The target was a lipid/polyisoprenoid-binding YceI-like domain-containing protein from Comamonas.

Target sequence: MQKAVCSLATLLATLCATAAHATSWELKPGGDNRLEFTATFEQTPITGVFKDFRVRFEFDPQKPDSNRLNVRIRISSADMANPDINQAIAGKDWFDFVRYPEAVFDAREILDAPGAAGYLARGTLLLKGLRQPLVLPFSWKPEERRMEGEFVTHRSIFNIGTGEWKSSNAVGDAVTVRFRVQLRELP

Starting minibinder sequence: MKKKKKESKKEIKERLRKPLRKILKILRRMLKRAKKGGNKEAIQIIKQAMFILFALMMIIDAEE

Modelled complex:
């Protein structure tokens, strides 16, 4: 009886170890990936995308201290579907690509979102040299390998749109960021 | 005070921006009217015109 109990416990432990699911993920190249930002010009939406970004996602509900969501954005990949606007946002009044080529969101705390199914990534956004706290709501569907999220930020707290653009009369202060990505397993 | 001053870059930019702001006011009124009337095609055309105006204002502000 004691040896049968030990053998069953060893078998169950082995099965649990071999049934472990992936907890490390990265952006799938060529997947259905989009990182979109929307501001307003004279109360009319103006939308751009960042075409080049990377995602690292570590998520195990049983190991919360190991959880991480890291997003790195090449800011020069911004595309507002107009070459003159794309050139202008490279400048110091806007993103200042030369000085600040990358934005980074880094979160080491992932919480269950209240109510609806989803998560909150509590972290910081580094953008145009300014670091701001950010709580990023997102959904994670591991069977579809899909992550989606949306949040609102403000261009003024990052000094984006200065000089003649500092006032929110022409370009609104609120910027909605929306993303959907497909991830792939890391070994 | 008979001498004419050379126009600064800032003054040139403002002289270019004034007519664009006038056009913007007209487009905003047209957009409000089109929305009230439910004219979806007019709304989209006016929004495209405003986006072009935004691009032009950014060009003027950026250089020269």
């Amino acid at each position: 009886m004691q040896k049968a109990v030990c053998s069953l416990a060893t078998l169950l432990a082995t099965l649990c170890a071999t049934a472990a699911h992936a907890t490390s993920w990265e952006l799938k190249p060529g997947g259905d990936n989009r990182l979109e930002f929307t501001a307003t010009f004279e109360q009319t939406p103006i939308t751009g995308v960042f075409k080049d970004f990377r995602v690292r996602f570590e998520f195990d509900p049983q190991k919360p201290d190991s959880n991480r969501l890291n997003v790195r954005i090449r800011i020069s990949s911004a595309d507002m579907a107009n070459p003159d606007i794309n050139q202008a946002i490279a400048g110091k009044d806007w993103f200042d690509f030369v000085r600040y080529p990358e934005a980074v969101f880094d979160a080491r705390e992932i919480l269950d979102a209240p109510g609806a199914a989803g998560y909150l990534a509590r972290g910081t956004l580094l953008l145009k040299g300014l670091r701001q706290p950010l709580v990023l709501p997102f959904s994670w569907k591991p069977e579809e390998r899909r992550m989606e999220g949306e949040f609102v930020t403000h261009r003024s707290i990052f000094n984006i749109g200065t000089g003649e653009w500092k006032s929110s009369n022409a370009v609104g202060d609120a910027v909605t960021v929306r993303f959907r990505v497909q991830l792939r397993e890391l070994p | 005070m008979k001498k004419k001053k050379k126009e600064s870059k800032k003054e040139i930019k403002e002289r270019l921006r004034k007519p664009l702001r006038k056009i913007l006011k007209i487009l905003r009124r047209m957009l409000k009217r089109a929305k009230k009337g439910g004219n979806k095609e007019a709304i989209q055309i006016i929004k495209q015109a405003m986006f072009i105006l935004f691009a032009l204002m950014m060009i003027i502000d950026a250089e020269e």

All structures and binding effects described here were computed, not measured.

The first round tested F54Y in the binder's second helix, where F54 lay against the target's F41, I46, I85, W165 and V171. Predicted binding after F54Y was far worse than that of the starting design, and the variant could not be placed on the target with confidence. Tyrosine adds only a hydroxyl, but burying that polar group among hydrophobic side chains was probably costly.

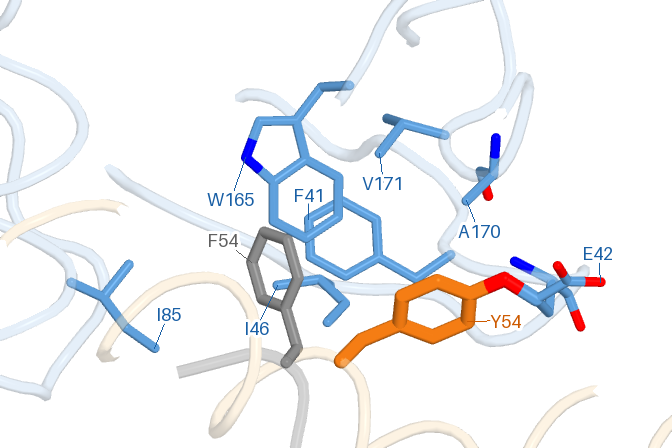
F54Y near the target's F41, I46, I85, W165 and V171, with the old side chain in gray, the new one in orange and target residues in blue. Dashes in these pictures mark polar contacts in a single prediction; the discussion ignores those that don't recur across predictions.

Round 2 introduced R28T in the first helix, where R28 rested against the target's E42 and formed a salt bridge with it. The model suggested that R28T hindered recognition of the target. Threonine only grazed E42. Being short and neutral, it could supply neither the reach nor the charge of arginine, which likely explained the loss.

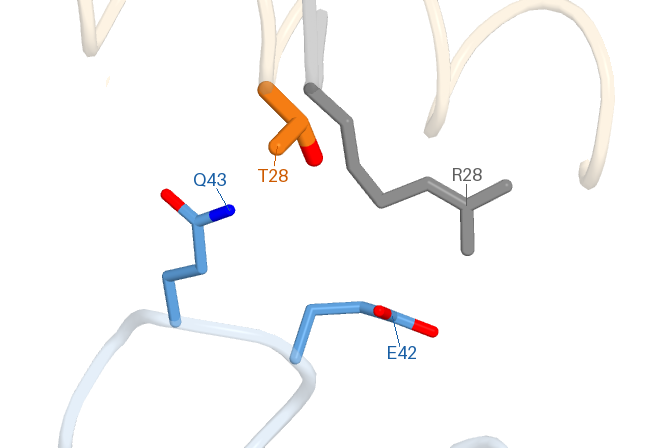
R28T beside the target's E42 and Q43.

In round 3, A55G removed a second-helix methyl group that had touched the target's I85. The mutation seemed to help predicted binding and was carried forward. Glycine made only faint contact with the target's N82, D84 and I85, while the binder's I59 gained the target's Q87 and its M57 lost the target's F41. The binder's D61 also left the vicinity of the target's like-charged D93. Glycine usually destabilizes a helix, but here the extra room may have let the two proteins fit together better.

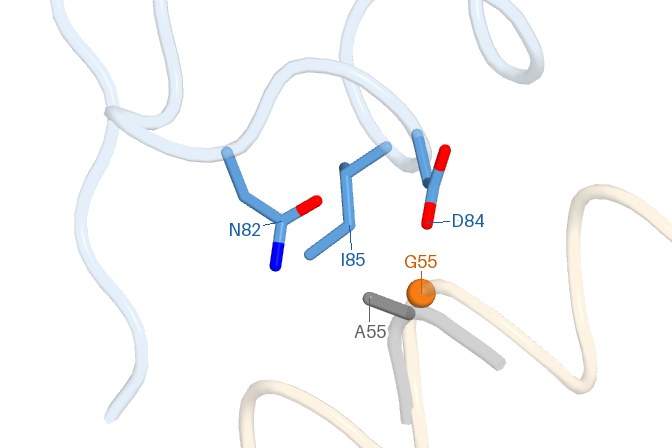
A55G facing the target's N82, D84 and I85.

Round 4 tried M58K, at a second-helix methionine nestled among the target's I85, A88, W94 and W165. With M58K, the complex was expected to be much less stable than with the best design so far. No reliable binding arrangement emerged. Lysine resembles methionine in length and flexibility, but its charged tip would probably have had to shed water to enter this hydrophobic site.

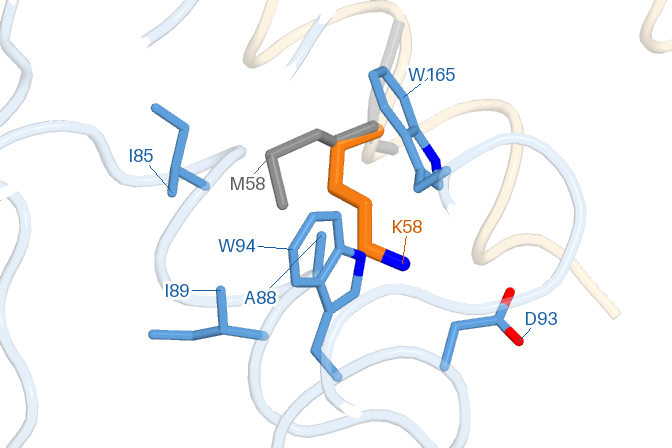
M58K laid onto the earlier design's pose, near the target's I85, A88, W94 and W165.

Round 5 made I52N in the second helix, where I52 only brushed the target's N82. The binder's predicted affinity held steady, and the mutation was not kept. The new asparagine formed a hydrogen bond with N82. Such a bond may gain little at the edge of an interface, because both partners can bond to water instead.

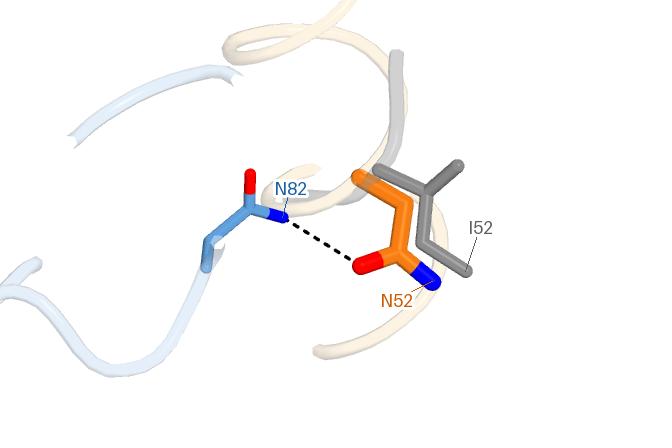
I52N beside the target's N82.

In round 6, R21E reversed the charge of a first-helix arginine that formed a salt bridge with the target's E164. When introduced into this binder, R21E had essentially no effect on modelled binding, and it was set aside. The glutamate made no lasting contact with the target, so the original bridge had apparently contributed little.

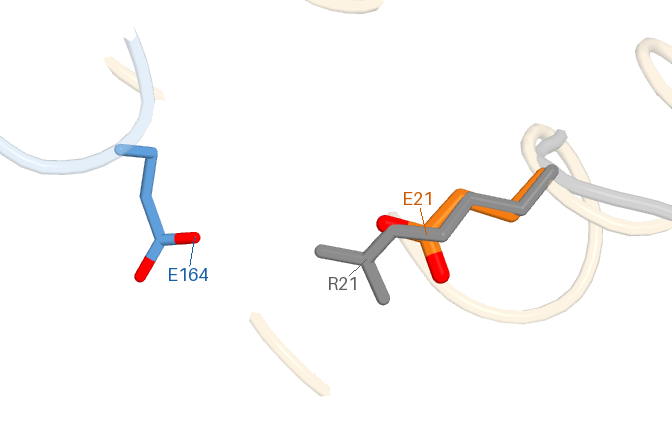
R21E and the target's E164.

Round 7 tested M58F, again replacing the methionine that touched the target's I85, A88, W94 and W165. Predicted binding after M58F was far worse than that of the best design so far, and the model found no convincing placement for the binder. Hydrophobicity alone was evidently not enough. Together with M58K, this suggested that the site needed a side chain both nonpolar and pliable, and that a rigid ring fitted poorly.

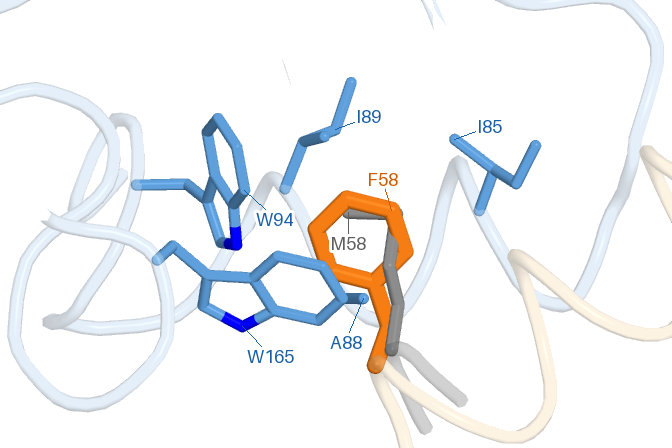
M58F among the target's I85, A88, I89, W94 and W165.

Round 8 introduced F54Q, at the ring surrounded by the target's F41, I46, I85, W165 and V171. The model suggested that F54Q severely hindered recognition of the target, and it left the binder's position uncertain. Glutamine gave up the broad aromatic surface and, like tyrosine, brought a polar group to a nonpolar patch. Both features probably counted against it.

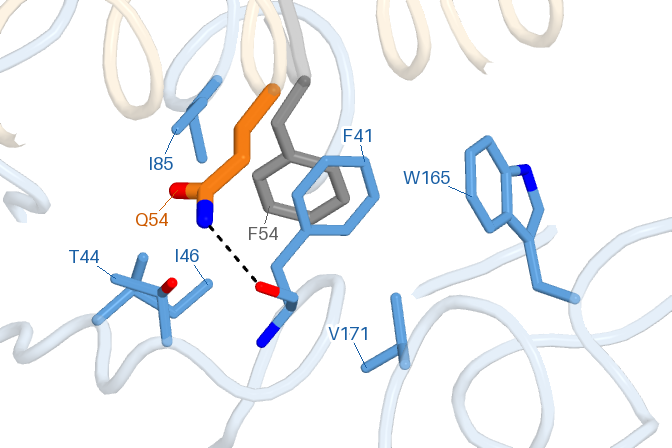
F54Q near the target's F41, I46, I85, W165 and V171.

In round 9, I59L altered a second-helix residue that lay against the target's Q87 and A88. The mutation seemed not to matter for predicted binding, and isoleucine was retained. Leucine kept the contact with Q87 and exchanged A88 for the target's D84. The two isomers apparently covered this stretch of target helix about equally well.

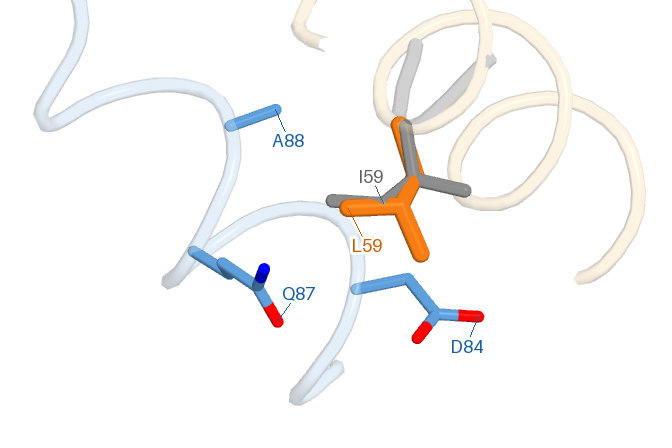
I59L against the target's D84, Q87 and A88.

Round 10 tried R17N, at a first-helix arginine that leaned on the target's E164. With R17N, the complex was expected to be about as stable as before, and the mutation was not adopted. Asparagine had no persistent contact with the target, and the binder's D61 again approached the target's D93. As with R21E, giving up a contact to E164 appeared to cost little.

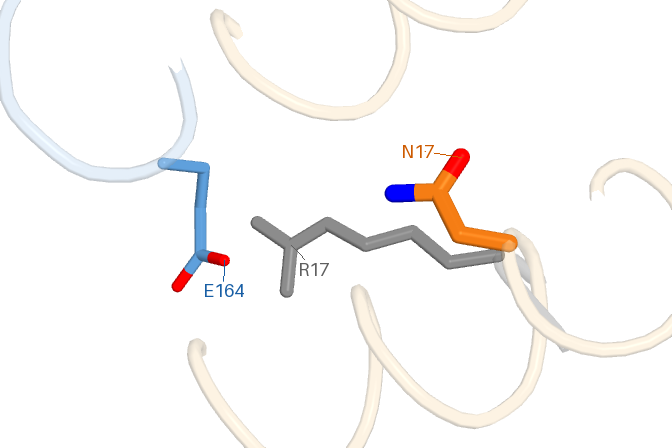
R17N and the target's E164.

Round 11 made R28D, replacing the arginine paired with the target's E42. The binder's predicted affinity fell sharply. Aspartate scarcely reached E42, and the binder's E14 and D61 came near the target's like-charged E164 and D93, respectively. Threonine had removed the attraction to E42, whereas aspartate presumably added repulsion as well. Unlike the bridge from R21, this salt bridge appeared to matter.

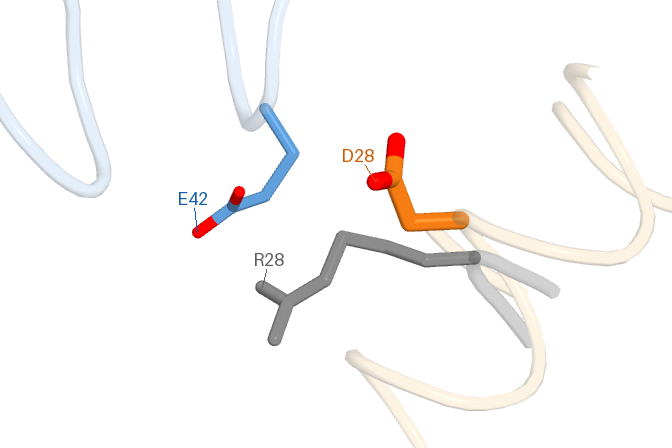
R28D beside the target's E42.

In round 12, K47Q neutralized a second-helix lysine that rested on the target's T44. When introduced into this binder, K47Q improved modelled binding, and it joined A55G in the best design so far. Glutamine still touched T44. In addition, the binder's M50 settled against the target's F41 and T44, and its K35 formed a hydrogen bond with the target's Q43. A shorter, neutral side chain may have let the neighboring residues pack more closely.

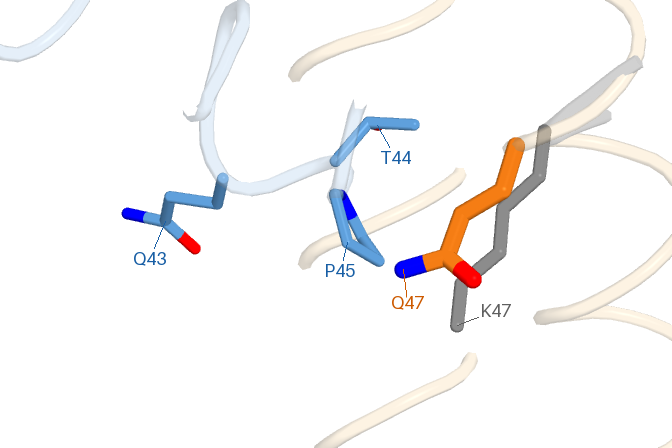
K47Q near the target's Q43, T44 and P45.

Round 13 tested F54Y in the A55G/K47Q background, where F54 still touched the target's F41, I46, I85, W165 and V171. Predicted binding after F54Y was worse than that of the best design so far. Tyrosine kept F41 and W165 but left I46, I85 and V171 for the target's A170 and E42, forming a hydrogen bond with the latter. The binder's R17 and R21 bridged to the target's E164, while its M50 lost the target's F41. The hydroxyl had apparently drawn the ring toward a polar partner, and the new polar contacts did not repay the lost packing.

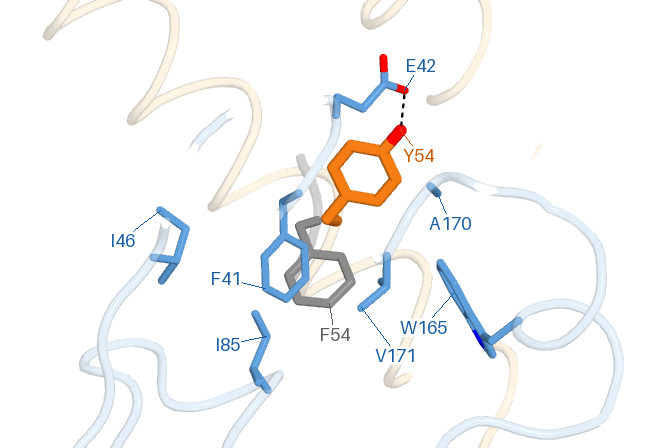
F54Y with the target's F41, E42, I46, I85, W165, A170 and V171.

Round 14 introduced K40G, at a second-helix lysine with no regular contact with the target. The model suggested that K40G did not appreciably affect recognition, and it was not carried forward. Glycine also stayed clear of the target. The hydrogen bond from the binder's K35 to the target's Q43 disappeared, which implied that it had not been the main benefit of K47Q.

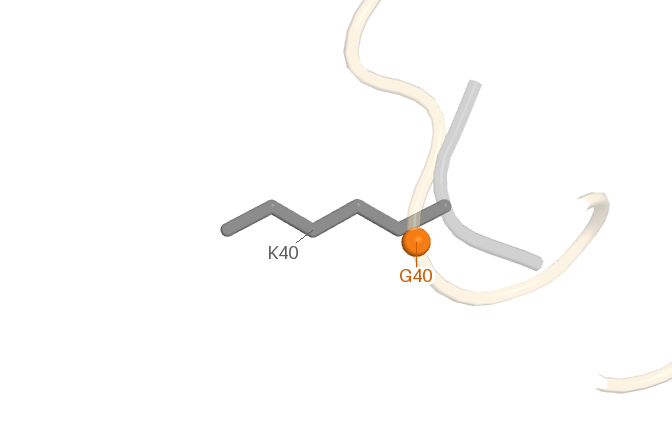
K40G, with no target residue close enough to be drawn.

In round 15, G55V placed a branched side chain where glycine had lightly touched the target's N82, D84 and I85. The mutation seemed to hurt predicted binding badly. Valine itself pressed against N82 and I85, but the binder's M58 lost I85 and its I59 lost the target's Q87. Valine probably acted as a wedge, holding more useful residues away from the target. Glycine, alanine and valine together pointed to a site with very little room.

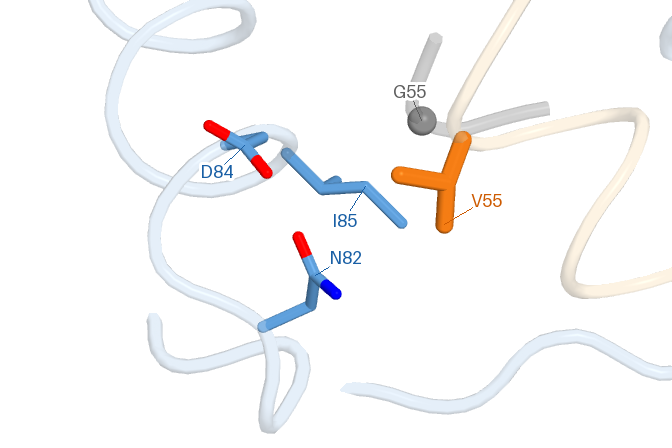
G55V facing the target's N82, D84 and I85.

Round 16 tried L24F, enlarging a first-helix leucine that lay on the target's F41 and E42. With L24F, the complex was expected to be much less stable. Phenylalanine touched the same residues, but the binder's M50 lost the target's T44 and its F54 lost the target's I46. New contacts elsewhere, including a hydrogen bond from the binder's Q47 to T44, did not compensate. The larger ring may have disturbed the seating of the second helix.

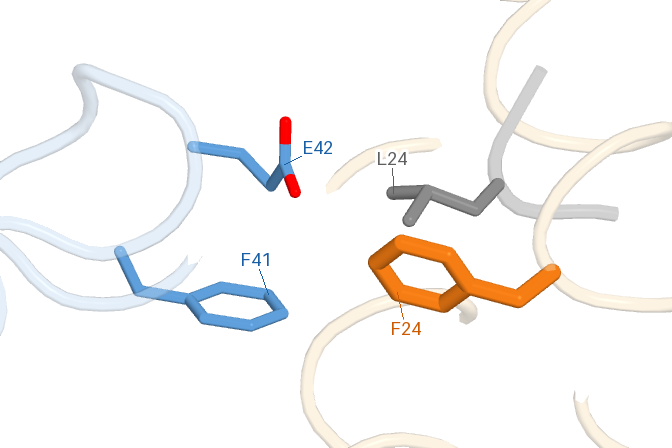
L24F against the target's F41 and E42.

Round 17 made F51V, at a second-helix ring that spanned the target's I46, N82 and I85. The binder's predicted affinity rose, and the mutation was kept. Valine retained only I46, and the binder's D61 came near the target's like-charged E164, so the contacts did not explain the gain. One possibility was that phenylalanine had crowded the surface around N82 and I85, as side chains at position 55 appeared to do.

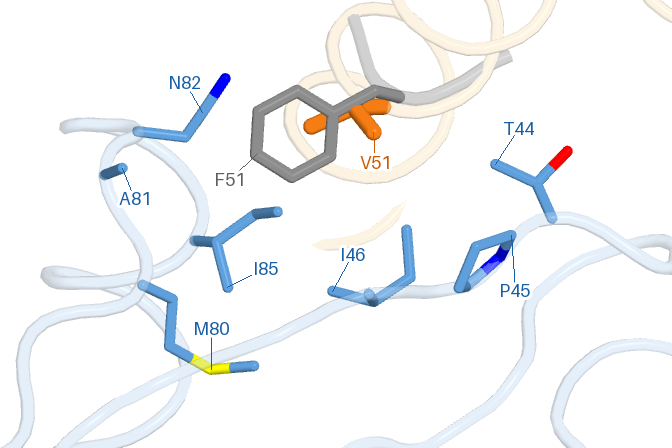
F51V near the target's I46, N82 and I85.

In round 18, I43T changed a second-helix isoleucine that had no sustained contact with the target. When introduced into this binder, I43T had no clear effect on modelled binding, and it was left out. Threonine likewise stayed off the target. The binder's D61 moved away from the target's E164 without evident benefit, suggesting that this repulsion had been weak.

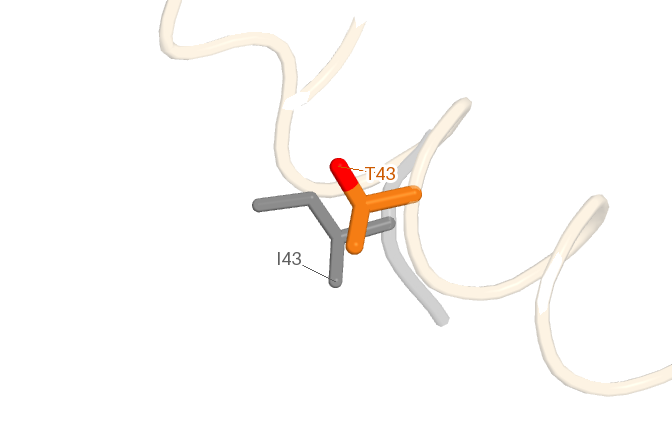
I43T, with no target residue close enough to be drawn.

The best design overall carried K47Q/F51V/A55G. It was predicted to bind far better than the starting design, and its interface was modelled with confidence.

Final sequence: MKKKKKESKKEIKERLRKPLRKILKILRRMLKRAKKGGNKEAIQIIQQAMVILFGLMMIIDAEE

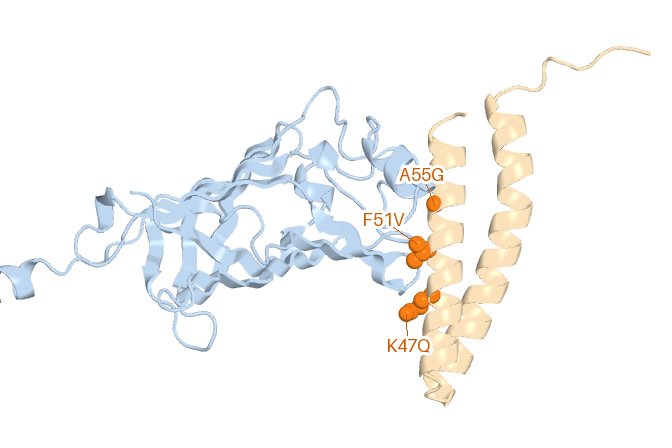
The whole final complex, with the target in pale blue, the binder in pale orange and the side chains that differ from the start as orange spheres.

For this target, the predictions favored a closely fitted hydrophobic core on the binder's second helix. Position 54 called for phenylalanine against the target's F41, I46, I85, W165 and V171, and position 58 for flexible methionine among the target's I85, A88, W94 and W165. The binder's M50, M57 and D61 bordered this core, with D61 hydrogen-bonded to W165, although none of these was varied. On the first helix, the predictions favored leucine at position 24 over the target's F41, and arginine at position 28 to pair with the target's E42.

Around these anchors, smaller side chains were preferred: glycine at 55, valine at 51 and neutral glutamine at 47. Position 59 accepted isoleucine or leucine, and the mutations tried at 17, 21, 40, 43 and 52 made little difference. The changes to avoid, according to the predictions, were polar groups at 54, a charge or a rigid ring at 58, added bulk at 24 or 55, and loss or reversal of the positive charge at 28.